Biochemist: The target is UPF0102 protein ADN00_15205, from Chloroflexota.

Target sequence: MKRTKQQTGRIGEQLAADFLTRQGFEIAGRNVRTSSGEIDLLARRGDLLVFVEVKTRTSTRFGFPEEAITPKKMARMMACAEEYLQNHAECDQEWRLDVISILAENSRNDPQIEWFENVFS

Starting nanobody: QVQLVESGGGLVQAGGSLRLSCAASGSTSGIKVMGWYRQAPGKQRELVAAILSSGRIFYADSVKGRFTLSRDNAKNTVYLQMNSLKPEDTAVYYCNVYIRGEYWGQGTQVTVSS

Structure prediction before any mutation:
Amino acid sequence: MKRTKQQTGRIGEQLAADFLTRQGFEIAGRNVRTSSGEIDLLARRGDLLVFVEVKTRTSTRFGFPEEAITPKKMARMMACAEEYLQNHAECDQEWRLDVISILAENSRNDPQIEWFENVFS
Amino acid sequence: QVQLVESGGGLVQAGGSLRLSCAASGSTSGIKVMGWYRQAPGKQRELVAAILSSGRIFYADSVKGRFTLSRDNAKNTVYLQMNSLKPEDTAVYYCNVYIRGEYWGQGTQVTVSS
């Protein structure tokens, strides 16, 4: 089955959302727009709010370790989080930035998921 | 356009201290994030510390308790106080500012000798 780039991204985001739900998170938002860009997923568990970048790949041909978020992406993620927090008056809420990398090499039901919690650590 | 002026790098012995500063000038209205990244030889550039417009500060785990980031809002300047320096802190340190896009300083060398 052929998938467009948009369809691949939606599948990856759904897989990441399902994964986070299994970890006890509630999905509080998807594709949340800010003036600095979009937040792929926003997840909540208790008092913790997590801003999530989702990376979906169908191949490891060009190397797999996107383990390091580029400095440019990091700066954008922080700017998006700051804008969101300023608009939602959540002054005492714990929050962090996560990356979820999904490798879906084919249409099988077993994608590989890597979860990089708190990319500041 | 935004200009970044970095200062404060240099050579210091292990256990010593340095203070970096970065002043942003030009079209600086609406700064969302200011901070420092570093790049050691053969390694990728990594976040060291950042301060959000709200005042919230983040530190890399490797520098927590040793480095302190502060900001002077009137001068659009951030300071990185680096204490208890270790040889593994040796790197080029880059100032980073995010407004509607990112701006980078030219980098300042910090060398920690044992």

Structural biologist: Structures and binding effects alike are computational predictions, not experimental measurements.

Biochemist: Numbering each chain sequentially, the first round is Arg56→Ser in the binder's CDR2. The arginine hydrogen-bonds to the target's Gln93 backbone and rests against its Trp95. Does this weaken or strengthen the association?

Structural biologist: It weakens it, in the prediction, so the starting design remains our reference. The variant has no reliable placement on the target. Serine is probably too short to reach either partner.

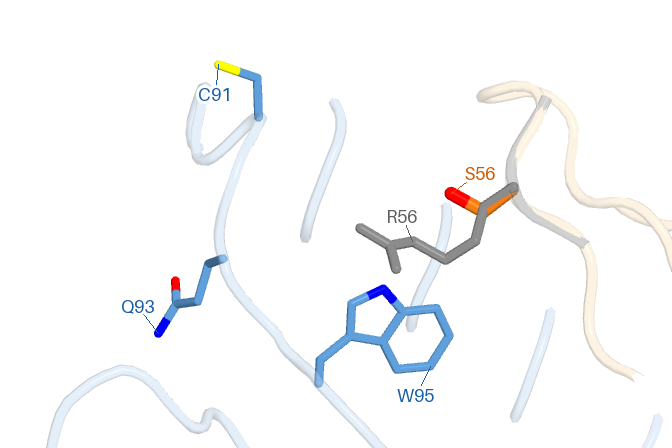
Arg56→Ser overlaid on the earlier pose, with the old side chain gray, the new one orange, and target residues Cys91, Gln93 and Trp95 blue. In every panel, a dashed line is a polar contact in that particular model; the discussion ignores those that don't recur across predictions.

Biochemist: Ile99 in CDR3 has no consistent target contact. Is Ile99→Glu bad news?

Structural biologist: No, good news: predicted binding rises, and this becomes the reference. The glutamate only grazes the target's Ser36, so contacts don't explain the gain.

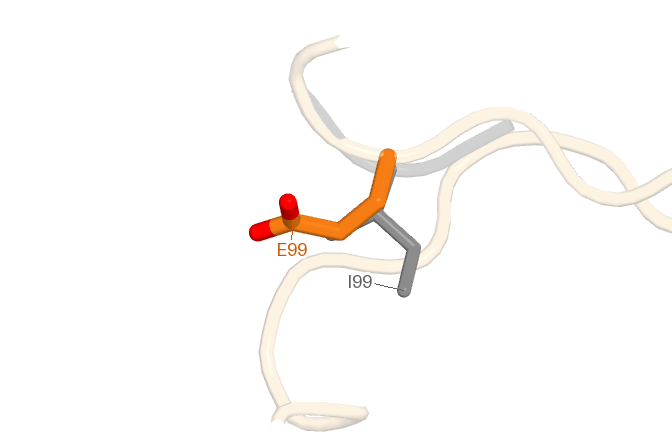
Ile99→Glu, with no target residue near enough to draw.

Biochemist: What consequence does Leu52→Phe have? This CDR2 leucine sits against the target's Glu82 and Trp95.

Structural biologist: Predicted binding becomes much weaker, and the pose is uncertain. The rigid, larger ring may not fit where leucine does.

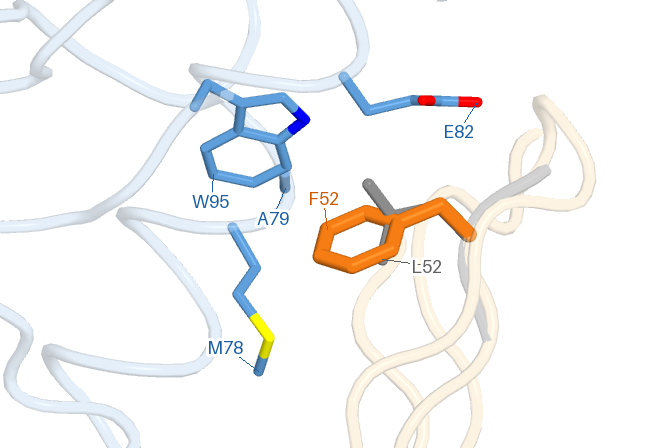
Leu52→Phe overlaid on the earlier pose, near target Met78, Glu82 and Trp95.

Biochemist: Back at the arginine touching the target's Gln93 and Trp95, does Arg56→Asn loosen or tighten the association?

Structural biologist: It is predicted to loosen it greatly, with no trustworthy pose. Asparagine can hydrogen-bond but, like serine, lacks arginine's length and charge, either of which could matter.

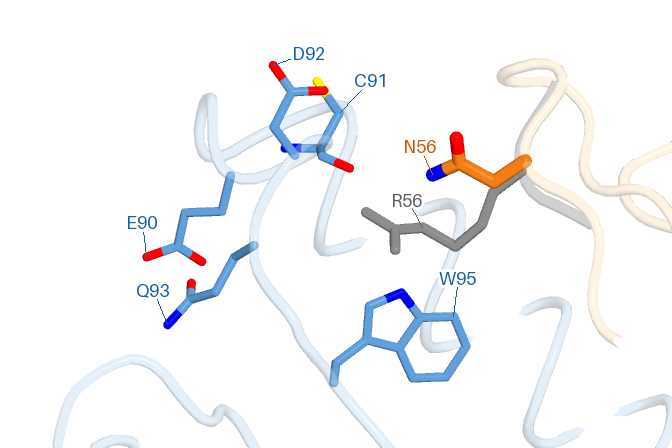
Arg56→Asn overlaid on the earlier pose, near target Asp92, Gln93 and Trp95.

Biochemist: Gly101 in CDR3 makes no lasting contact. Does binding suffer with Gly101→Asp?

Structural biologist: No, computed binding improves, and we carry the substitution forward. Asp101 forms a salt bridge with the target's Lys72, and the binder's Glu102 gains a hydrogen bond to that lysine's backbone. Some contacts elsewhere are lost, but pairing opposite charges likely outweighs that.

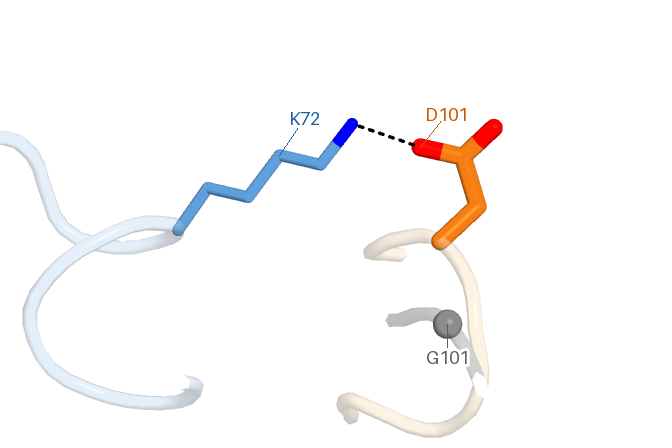
Gly101→Asp beside target Lys72.

Biochemist: Tyr98, also in CDR3, lies against Ala75 and Arg76 on a target helix. What follows from Tyr98→Asn?

Structural biologist: Much weaker predicted binding. Asparagine touches the target's Ala75 and Ala79 but not Arg76, and the binder's Lys32 loses its hydrogen bond to target Ser36. A small amide presumably cannot cover the helix as a broad ring does.

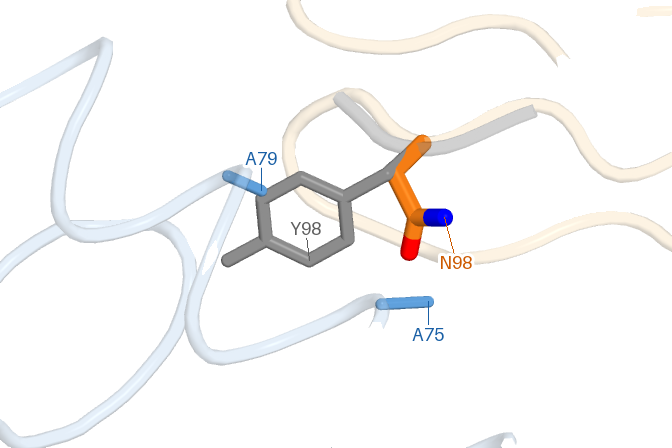
Tyr98→Asn near target Ala75 and Ala79, with the old binder overlaid on the new pose.

Biochemist: Ser54 in CDR2 nestles against the target's Glu82, hydrogen-bonding through both backbone and side chain. Does Ser54→Arg weaken or strengthen binding?

Structural biologist: The prediction is that it weakens it. Arginine keeps the backbone bond, touches the target's Leu85 and forms a salt bridge with its Asp92. But the side-chain bond to Glu82 goes, as does the contact between binder Leu47 and target Phe120. The new charge pair apparently doesn't repay those losses.

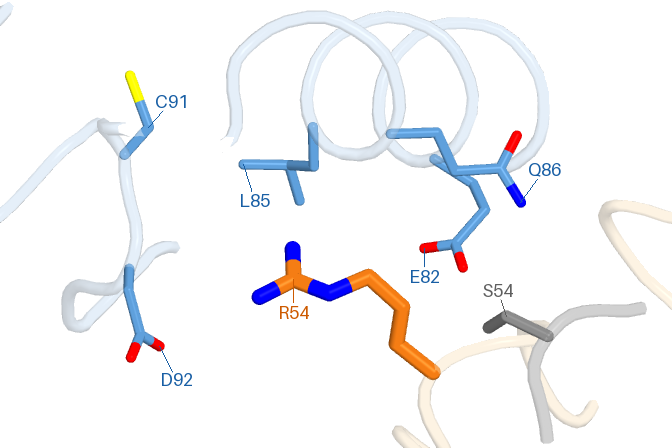
Ser54→Arg near target Glu82, Leu85 and Asp92.

Biochemist: In the current reference, Leu52 touches the target's Met78 and Glu82. Is Leu52→Val bad news?

Structural biologist: It's neutral news: predicted binding is about the same, and leucine stays. Valine keeps both contacts, suggesting that a somewhat smaller branched hydrophobic side chain suffices.

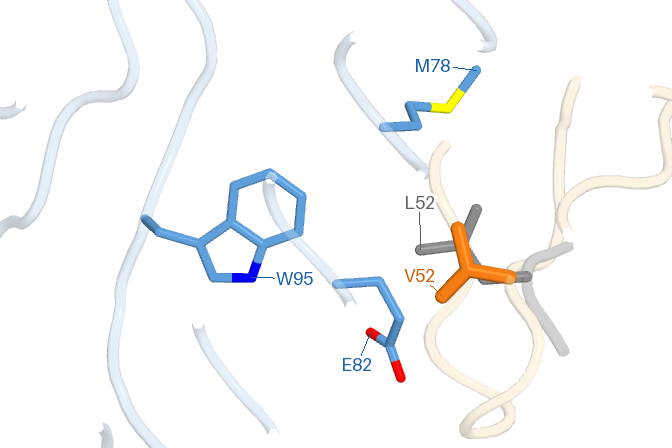
Leu52→Val near target Met78, Glu82 and Trp95.

Biochemist: What is the effect of Phe58→Ala? That CDR2 ring meets the target's Trp95 and Phe120.

Structural biologist: Modelled binding becomes stronger, making this the new reference. Alanine still touches both aromatics, while the binder's Arg56 leaves Trp95 and forms a salt bridge with target Glu82. Perhaps the ring is more bulk than the site needs, and removing it lets the loop settle differently.

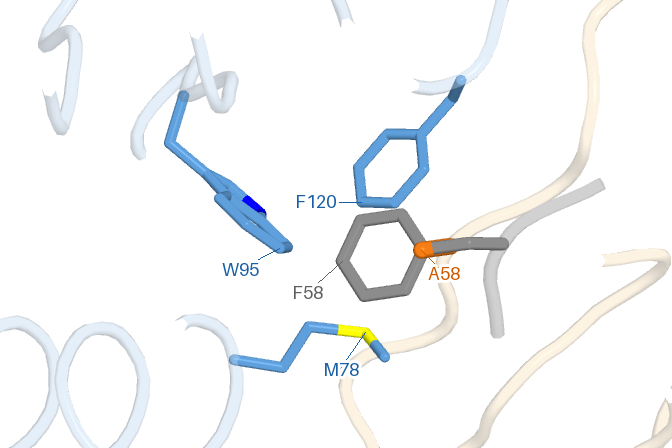
Phe58→Ala near target Met78, Trp95 and Phe120.

Biochemist: Val33 in CDR1 contacts the target's Met78 and Ala79. Which way does Val33→Ala move the association?

Structural biologist: Toward much weaker predicted binding, without a dependable pose. Losing valine's methyl groups probably leaves a gap against this nonpolar stretch of helix.

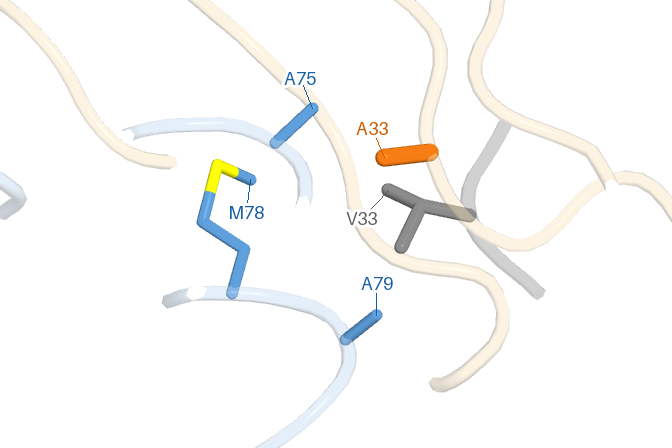
Val33→Ala near target Ala75, Met78 and Ala79.

Biochemist: Ala58 now sits against the target's Trp95 and Phe120. Does Ala58→Asn hurt?

Structural biologist: Yes, predicted binding suffers, so alanine stays. Asparagine touches Phe120 but not Trp95, and the backbone hydrogen bond between binder Asp61 and target Phe120 disappears. This aromatic patch seems to prefer a small nonpolar group to a polar amide.

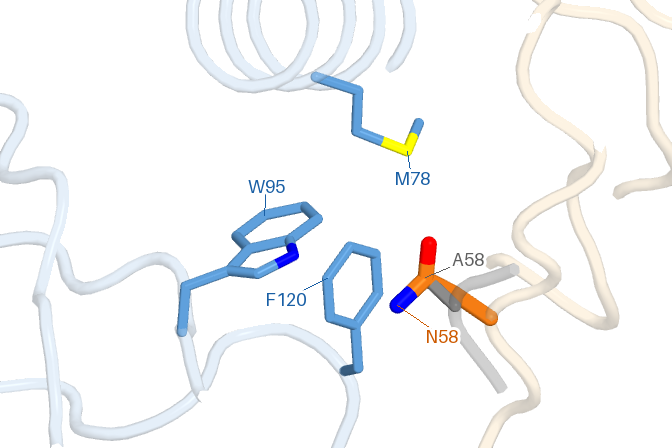
Ala58→Asn near target Met78, Trp95 and Phe120.

Biochemist: Glu102 in CDR3 leans on the target's Lys72 and hydrogen-bonds to its backbone. What does Glu102→Val do?

Structural biologist: Very little to computed binding, so we keep glutamate. Valine loses the hydrogen bond but still touches Lys72, and the binder's Asp101 adds packing against that lysine. With Asp101 present, the charge at 102 appears dispensable.

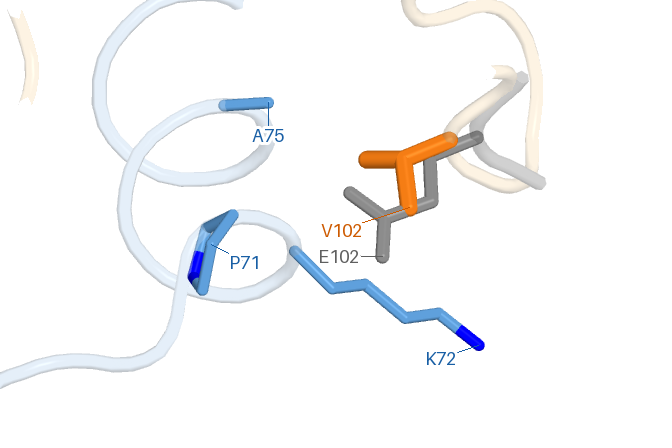
Glu102→Val near target Pro71, Lys72 and Ala75.

Biochemist: Leu52 now contacts the target's Met78, Glu82 and Trp95. Does Leu52→Gly strengthen or weaken binding?

Structural biologist: It weakens it sharply in the prediction. Glycine merely brushes Glu82, and the binder's Ser53 side-chain bond and Arg56 salt bridge to that glutamate both vanish. Taken with valine and phenylalanine, this suggests a space that needs filling without overfilling.

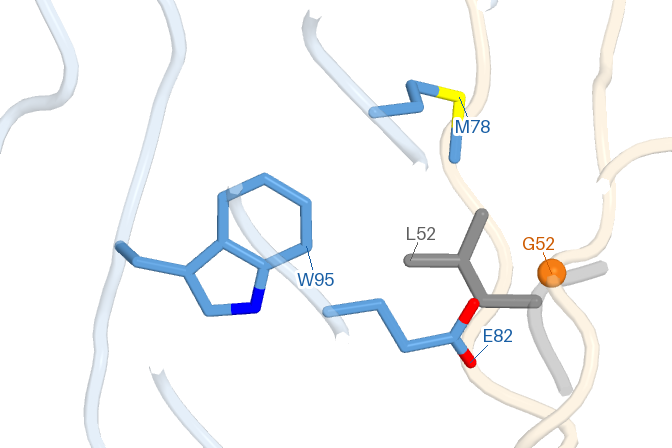
Leu52→Gly near target Met78, Glu82 and Trp95.

Biochemist: Is Tyr98→Lys bad news? The tyrosine currently covers the target's Ala75, Arg76 and Ala79.

Structural biologist: Yes, expected binding drops steeply, and the placement is unresolved. Like asparagine, lysine lacks the flat ring, and its positive charge may also be unwelcome near Arg76.

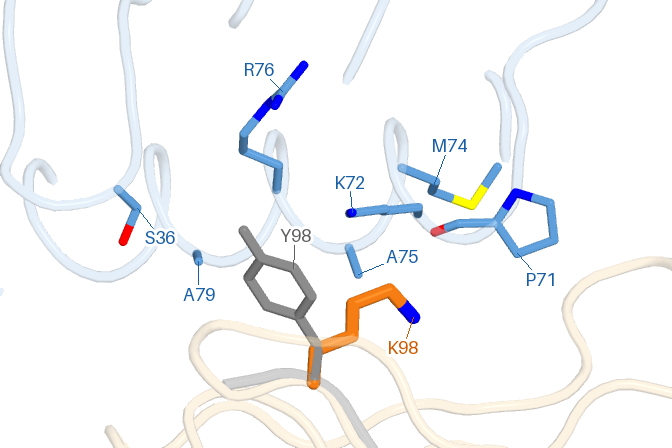
Tyr98→Lys overlaid on the earlier pose, near target Ala75, Arg76 and Ala79.

Biochemist: Tyr59 in CDR2 just skims the target's Phe120. What comes of Tyr59→Val?

Structural biologist: Predicted binding is essentially unchanged, and the reference stands. Valine's contact is equally faint, so this side chain probably contributes little to the interface.

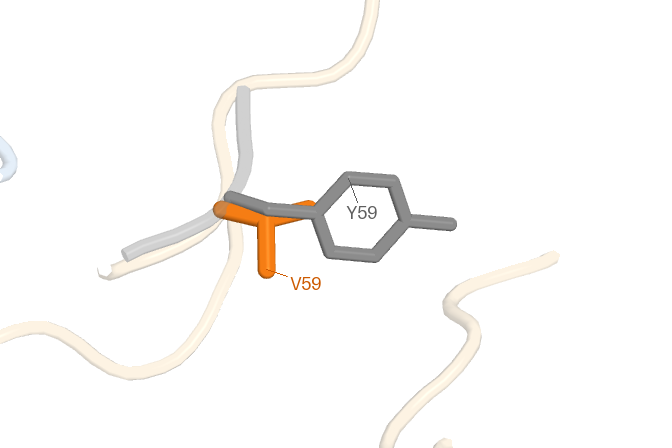
Tyr59→Val, with no target residue near enough to draw.

Biochemist: Lys32 in CDR1 hydrogen-bonds to the target's Ser36 and lies against its Ala79. Does Lys32→Gly help or hinder the association?

Structural biologist: It hinders it greatly, according to the prediction. Glycine holds no stable contact, and the salt bridge from binder Asp101 to target Lys72 is lost too. Lysine's reach may help seat the binder, and glycine could also make the loop floppier.

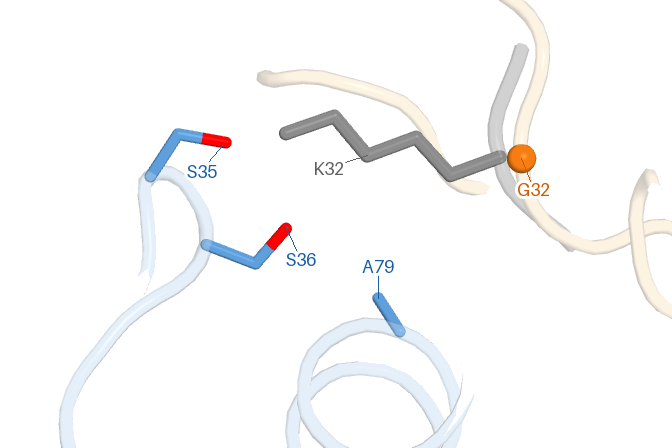
Lys32→Gly near target Ser35, Ser36 and Ala79.

Biochemist: Which design comes out best overall?

Structural biologist: The one carrying Phe58→Ala, Ile99→Glu and Gly101→Asp. Its predicted binding is far better than the starting design's, and its interface is modelled with confidence.

Final sequence: QVQLVESGGGLVQAGGSLRLSCAASGSTSGIKVMGWYRQAPGKQRELVAAILSSGRIAYADSVKGRFTLSRDNAKNTVYLQMNSLKPEDTAVYYCNVYERDEYWGQGTQVTVSS

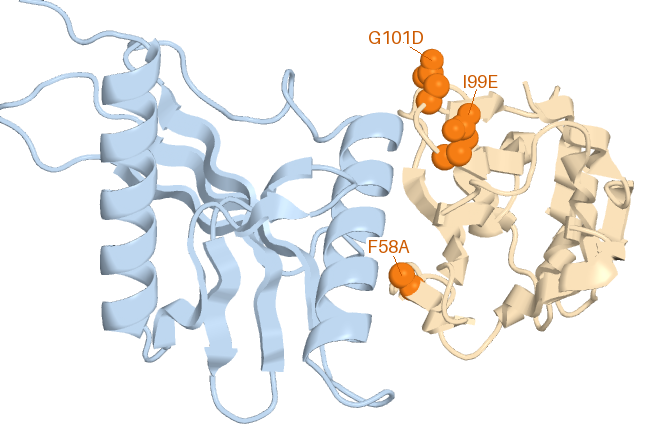
The final complex, with the target pale blue, the binder pale orange and the substituted side chains as orange spheres.

Biochemist: So what does this target want from a binder?

Structural biologist: The predictions favor close coverage of the target helix bearing Ala75, Met78 and Ala79. On the binder, that means an aromatic ring at 98, valine's bulk at 33, and leucine or valine at 52. The target's Trp95 and Phe120 are best met by a small nonpolar residue at 58.

Around that core, they favor the binder's Lys32 reaching target Ser36, its Ser53, Ser54 and Arg56 engaging target Glu82, and its Asp101 pairing with target Lys72. Glutamate at 99 helps for unclear reasons, while 59 and 102 tolerate valine.

They disfavor stripping back 32 or 33, glycine or phenylalanine at 52, arginine at 54, short polar residues at 56, asparagine at 58, and asparagine or lysine in place of the ring at 98.